Student: Here is the target, a nuclear transport factor 2 family protein from Alphaproteobacteria: MMTLPPAVQNYIEAFNVGDFGQLFAQFTPDAIIHGVLGTFSLEEVAAVWRELHEGMALHLDPRACVVDGNSVAVRFVETGCFRGHFRGLAEHAPTHRTYRINAIEWFQLSDGMIRERWGGRDSASIYAQVLDDR

And here is the starting design, a 66-residue minibinder: MSEEEVRRKARRNVEFLRRMREEGFVPDEIFDAAARMAIRNIRSGGGRDASDEAVQRLLEEVKREQ

Predicted complex (target, then binder):
Amino acid sequence: MMTLPPAVQNYIEAFNVGDFGQLFAQFTPDAIIHGVLGTFSLEEVAAVWRELHEGMALHLDPRACVVDGNSVAVRFVETGCFRGHFRGLAEHAPTHRTYRINAIEWFQLSDGMIRERWGGRDSASIYAQVLDDR
Amino acid sequence: MSEEEVRRKARRNVEFLRRMREEGFVPDEIFDAAARMAIRNIRSGGGRDASDEAVQRLLEEVKREQ
């Protein structure tokens, strides 16, 4: 059974249900978010995360983790469905096709809150799965 | 972490949540719950009393300042 620090566990649960109030509460105010679309402040990434939740139905299923003090790495099965707007697919109309990939997120904690987060996900695989490209 | 540092971080976190509420990310009805969670995390992470009473007291102080 996987045991995650509370902030990381709460991040996953809040993201999956779209509760951005609880989601933001897990981060330090000056947190830095690194993802495939760039590096953002928490305020800047909010719109990206809303698009991923609403437009891509992104769901994070944690399968494994490594915890070493304030450093946490989580391996996810990530699923979703291209059902609305997401800036990474702005050139395409939603296809309503699903995807499934492995993703890694690294969290650096400070005083029990997330200070820095790195996300790694294979956008090429996601786009191949959700677009009608044979 | 000192009480002053805890208070400073709480002000920043609550201000951030207020901005996100104005932008439509945080519904009015859940704002206090989110703010209390942030304050609880800050107090607990800073080694301070994170009881419901301590959290609510700091939230009210911060709201008066903003």

How does it sit?

Tutor: Every structure and outcome here is computed, with no binding measurements behind it. The binder uses two helices and their connecting loop. On helix 1, F16, L17 and M20 gather around target F24, while K9 and R19 form salt bridges with target D111 and E43. In the loop, F25 lies against target F20, A46, A47 and R50. Helix 2 runs across target G21, Q22, A25, Q26 and M113.

Student: The first trial is I42F. Binder I42, on helix 2, rests against target M113. What does an aromatic ring do there?

Tutor: It ranks lower, and no reliable pose emerges. The ring may be too bulky for that spot. The starting design remains the current lead.

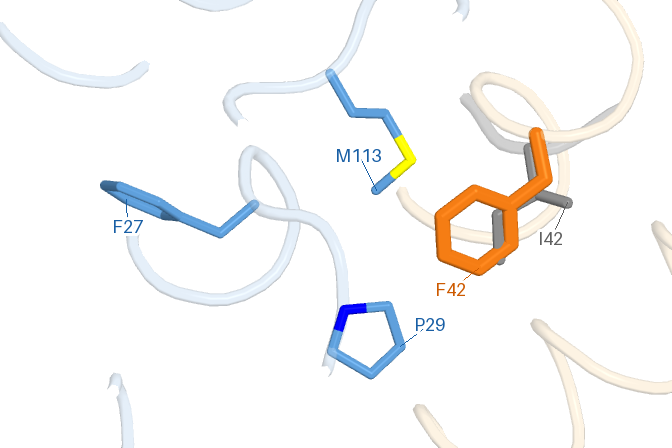
I42F laid onto the earlier pose near target F27, P29 and M113, with the old side chain gray, the new one orange and target residues blue. In every panel, a dashed line is a polar contact in that particular model; a bond that most other predictions lack is treated as absent in the text.

Student: What about E23L/G45S? Binder E23, on helix 1, sits near the like-charged target E43, and G45, on helix 2, grazes target D111.

Tutor: The pair ranks far higher and becomes the current lead. L23 packs against target E43, while S45 touches target D111 and hydrogen-bonds to its backbone. Binder A33 also gains a backbone hydrogen bond to target Q22. Relief of charge repulsion is plausible, but neither substitution can take sole credit.

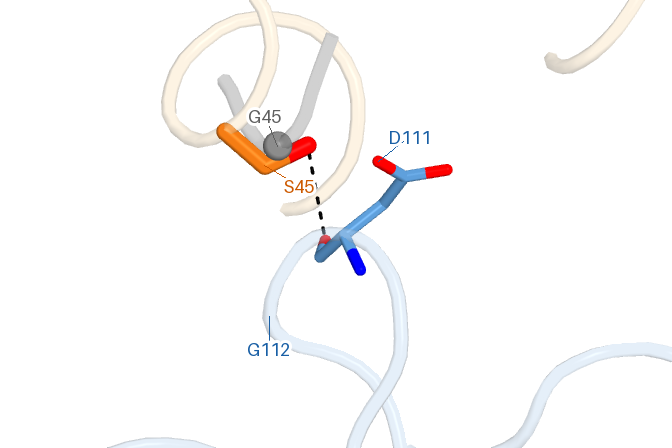
G45S beside target D111 and G112.

Student: Then A33S, at the helix 2 residue making that backbone bond to target Q22?

Tutor: It is predicted to impair binding, so we keep alanine. Serine hydrogen-bonds to target Q22, but the backbone bond disappears, which may be a poor trade.

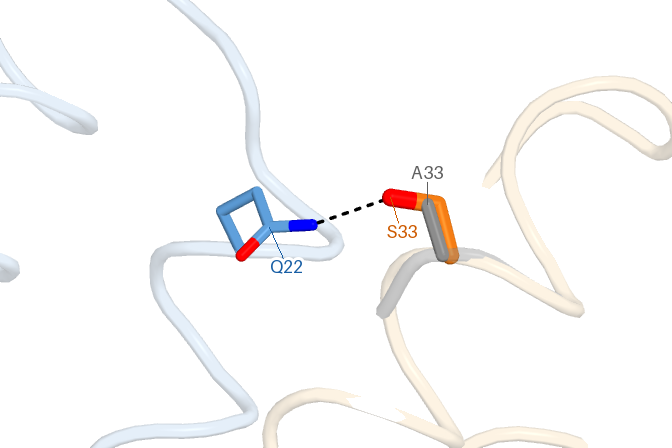
A33S beside target Q22.

Student: In the current lead, loop residue F25 touches target A46, A47 and R50. How does F25W fare?

Tutor: Expect a weaker binder, leaving the current lead unchanged. Tryptophan keeps those contacts and reaches target F24, but binder G24 loses its backbone hydrogen bond to target R50. The larger ring probably shifts the loop.

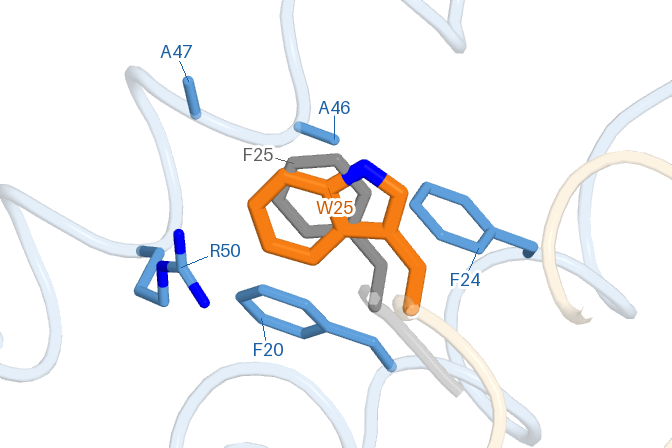
F25W among target F20, F24, A46, A47 and R50.

Student: And F25L/I30L? That changes the same ring, plus binder I30 on helix 2, which only brushes target D19 and G21.

Tutor: This ranks far lower, with no dependable pose. Leucine may not replace the ring's broad, flat surface, although I30L could share the blame. Neither is kept.

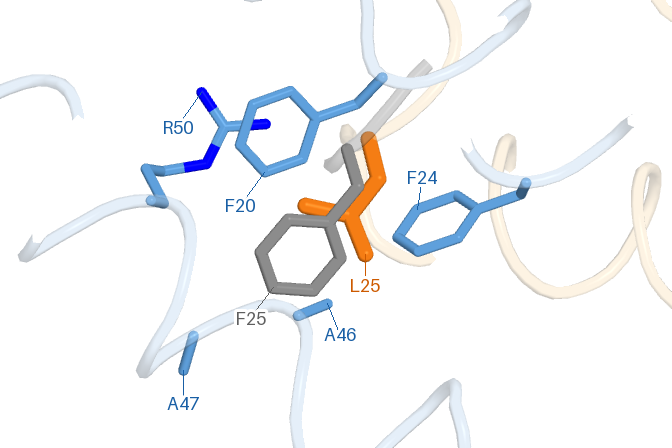
F25L among target F20, F24, A46, A47 and R50.

Student: Next is I30S/A38L. Besides that lightly engaged I30, it changes binder A38, which sits against target A25 from helix 2.

Tutor: The combination is predicted to impair binding and is set aside. S30 has no steady target contact, and L38 still touches target A25. Binder V26 gains target F24, but L17 loses it, and binder M37 loses target Q22. Leucine might push the helix outward, though the two effects can't be separated.

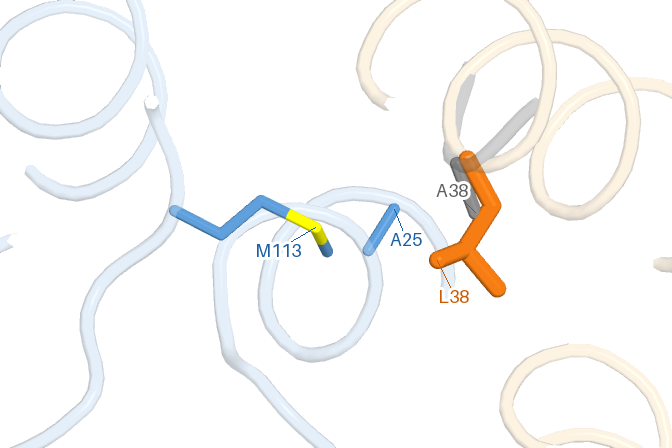
A38L near target A25 and M113.

Student: What happens with F16V/A38R? Binder F16 lies against target F24, P29 and L42, and A38 against target A25.

Tutor: It is expected to be a much weaker binder, and its placement is uncertain. Valine likely leaves a hydrophobic gap, while arginine puts a long, charged chain where a methyl group fitted. Either could be responsible, and both are dropped.

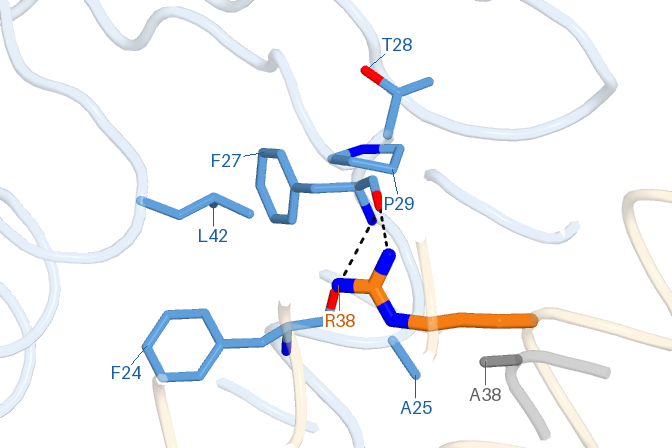
A38R near target F24, A25, F27, T28, P29 and L42.

Student: Binder A34, on helix 2, lies against target G21. How about A34L?

Tutor: It ranks far lower and has no convincing pose, so alanine stays. Glycine lets a neighboring helix come very close to the target backbone, probably leaving no room for leucine.

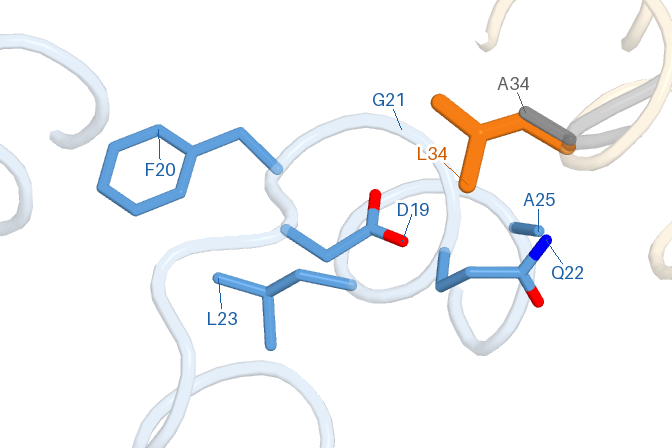
A34L laid onto the earlier pose near target D19, F20, G21, Q22, L23 and A25.

Student: What does F25K do at the loop position facing target A46, A47 and R50?

Tutor: It is predicted to impair binding severely, with no trustworthy pose. Lysine gives up the ring and would bring positive charge near target R50. With tryptophan also ranking lower, phenylalanine seems to offer a suitable size and chemistry, and it stays.

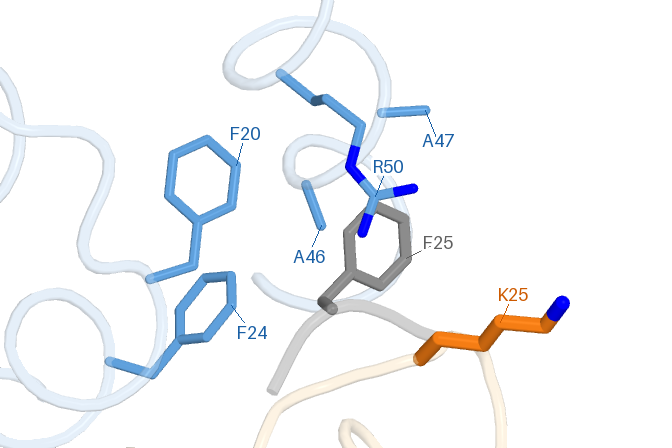
F25K laid onto the earlier pose near target F20, F24, A46, A47 and R50.

Student: Now A38R/N41Q, both on helix 2. Binder A38 touches target A25, while N41 hydrogen-bonds to that residue's backbone and to target Q26, and contacts target M113.

Tutor: These rank far lower, without a settled pose, and are discarded. Glutamine's extra length could misplace the hydrogen bonds. Every variant enlarging binder A38 has also ranked lower, which suggests tight space, but each carried a second substitution.

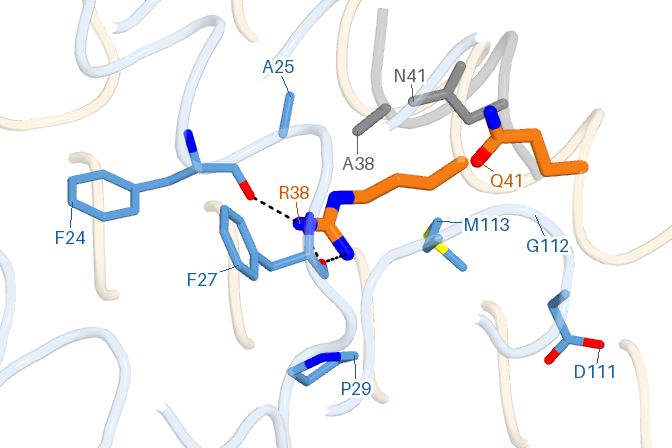
A38R/N41Q near target F24, A25, F27, P29, D111, G112 and M113.

Student: How about V26I/S45G? Binder V26, in the loop, touches target G21, and S45 has its contact and hydrogen bond with target D111.

Tutor: This ranks higher and becomes the current lead. I26 still touches target G21, G45 merely grazes target D111, and binder A33 loses its bond to target Q22. Losing hydrogen bonds doesn't explain a gain. Isoleucine may fill the loop's space better, but the pair alone can't show that.

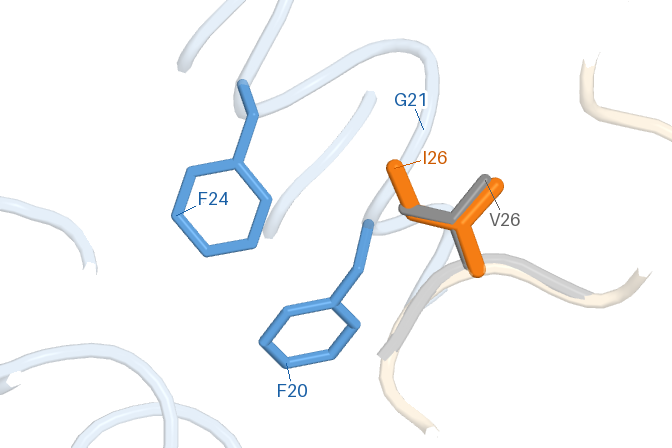
V26I near target F20, G21 and F24.

Student: A33S comes up again, with binder A33 now making no steady target contact. What is the result?

Tutor: It is predicted to improve binding greatly, giving a new current lead. S33 hydrogen-bonds to target Q22 through both its backbone and its side chain. Earlier, serine exchanged one bond for another, whereas here it adds bonds where there were none. That probably explains why the same substitution fares differently alongside binder I26 and G45.

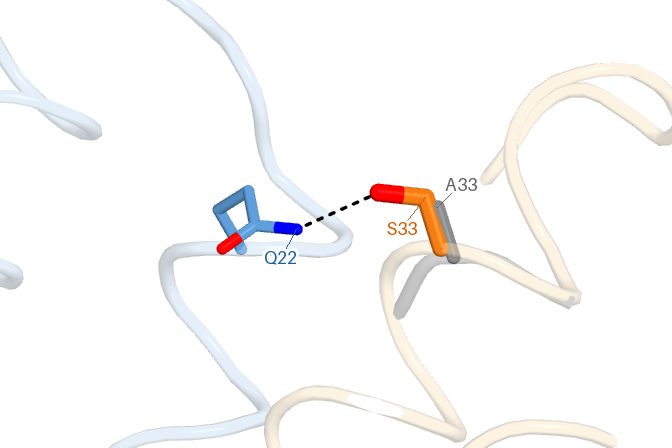
A33S beside target Q22.

Student: Binder L23 packs against target E43. What does L23K do?

Tutor: It ranks far lower, and the pose becomes unreliable, so leucine stays. You might expect lysine to pair with the glutamate, but binder R19 already does. With both acidic and basic residues faring worse in the designs tried, this position seems to favor nonpolar packing.

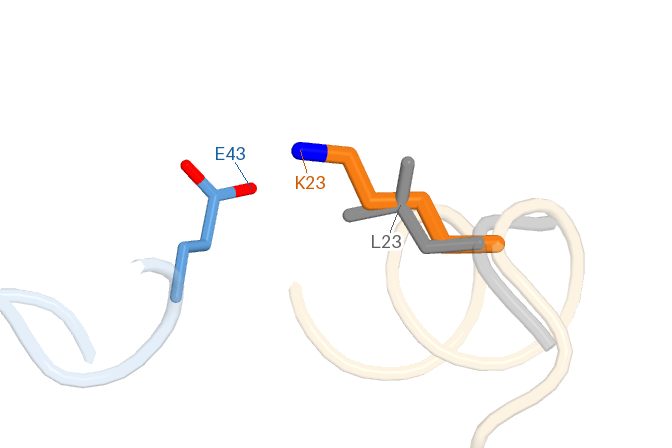
L23K beside target E43.

Student: And I26V, at the loop residue touching target G21?

Tutor: The prediction is a much weaker binder, so isoleucine is retained. Valine still touches target G21, but binder L17 loses target F24. Isoleucine's extra carbon may support the packing around that ring. This isolates position 26 and suggests V26I contributed to the earlier paired gain.

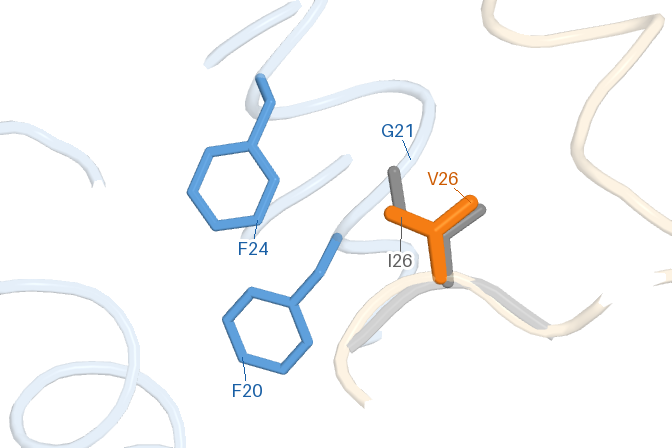
I26V near target F20, G21 and F24.

Student: Binder I30 still just brushes target D19 and G21. What about I30N?

Tutor: It ranks higher and is carried forward as the current lead. N30 only skims target D19, but binder F25 and I26 both now reach target F24. The benefit looks indirect, perhaps from the loop settling differently. Serine here ranked lower when paired with A38L, so we can't say that any polar residue would do.

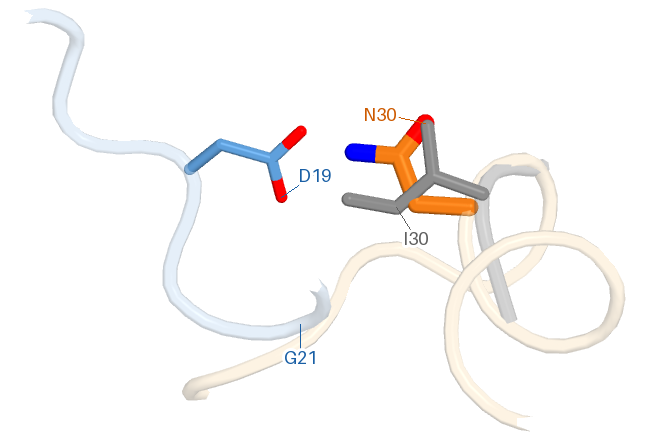
I30N near target D19 and G21.

Student: On helix 1, binder R12 rests against target P29. How does R12H compare?

Tutor: It ranks about the same, and the current lead stands. Histidine also rests on target P29, suggesting that this contact needs some surface to pack with more than it needs arginine's charge.

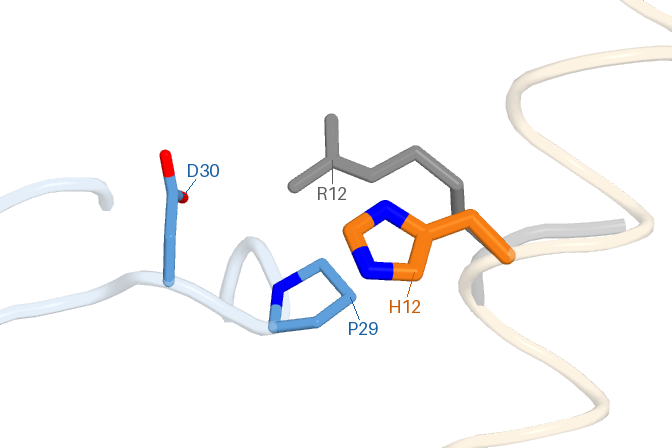
R12H near target P29 and D30.

Student: What of L23I/I42L? Binder L23 lies against target E43, and I42 now hardly reaches target M113.

Tutor: Predicted binding is essentially unchanged, so neither is adopted. I23 keeps the contact with target E43, and L42 packs against target M113. Both positions appear to tolerate a similar-sized aliphatic residue, unless the effects cancel.

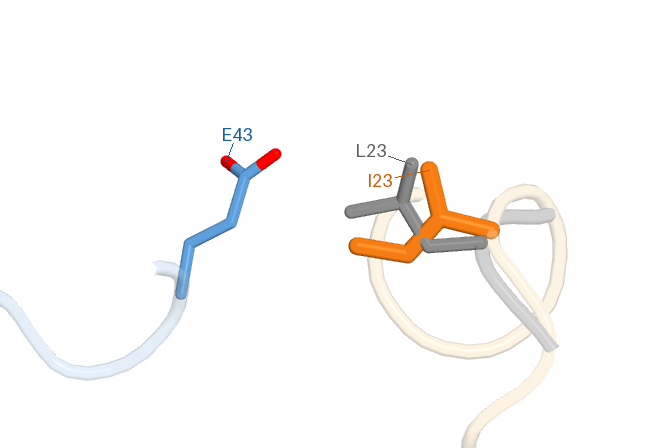
L23I beside target E43.

Student: And M1K/R19H? Binder M1, at the chain's start, touches target D111, while R19 has its salt bridge with target E43.

Tutor: The pair ranks level with the current lead, which we keep. K1 makes a salt bridge with target D111, and H19 trades arginine's salt bridge for a hydrogen bond and packing with target E43. A gain may offset a loss, or neither may matter much.

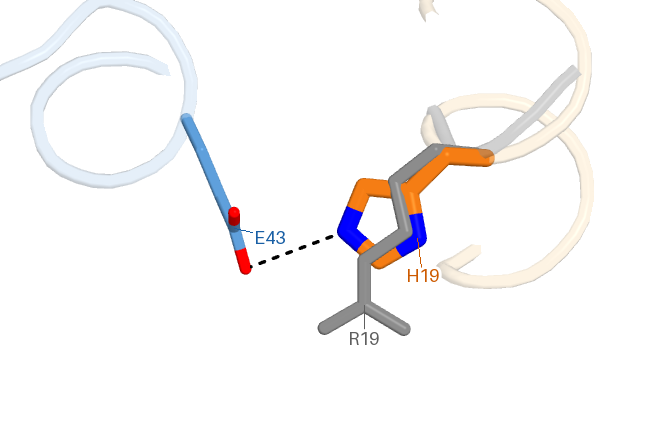
R19H beside target E43.

Student: Which design is best overall?

Tutor: The one carrying E23L/V26I/I30N/A33S, with position 45 back to glycine. It ranks far higher than the start, and its predicted interface is confident.

Its sequence is: MSEEEVRRKARRNVEFLRRMRELGFIPDENFDSAARMAIRNIRSGGGRDASDEAVQRLLEEVKREQ

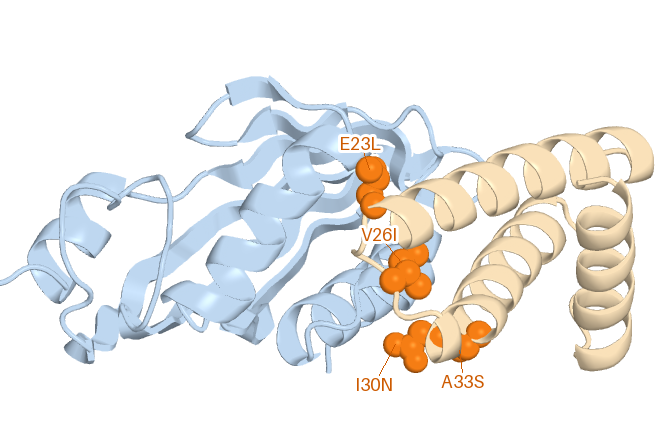
The whole final complex, with the target pale blue, the binder pale orange and side chains that differ from the start as orange spheres.

Student: So what does this target want from a binder?

Tutor: The predictions favor a hydrophobic cluster around target F24, supplied by binder F16, L17, M20, F25 and I26. They prefer phenylalanine at 25, facing target A46, A47 and R50, and isoleucine over valine at 26. Binder position 23 favors leucine or a similar residue against target E43.

Along binder helix 2, they favor alanine at 34 and probably 38, close against target G21 and A25, and asparagine at 30. Serine at 33 helps when it bonds to target Q22 through both backbone and side chain. Binder N41 keeps its hydrogen bonds to target A25 and Q26, and K9 its salt bridge to target D111, though neither was tested alone. Binder positions 1, 12 and 19 look more forgiving.

The predictions argue against charge at binder positions 23 and 25, tryptophan at 25, phenylalanine at 42, and bulk where helix 2 lies close to the target.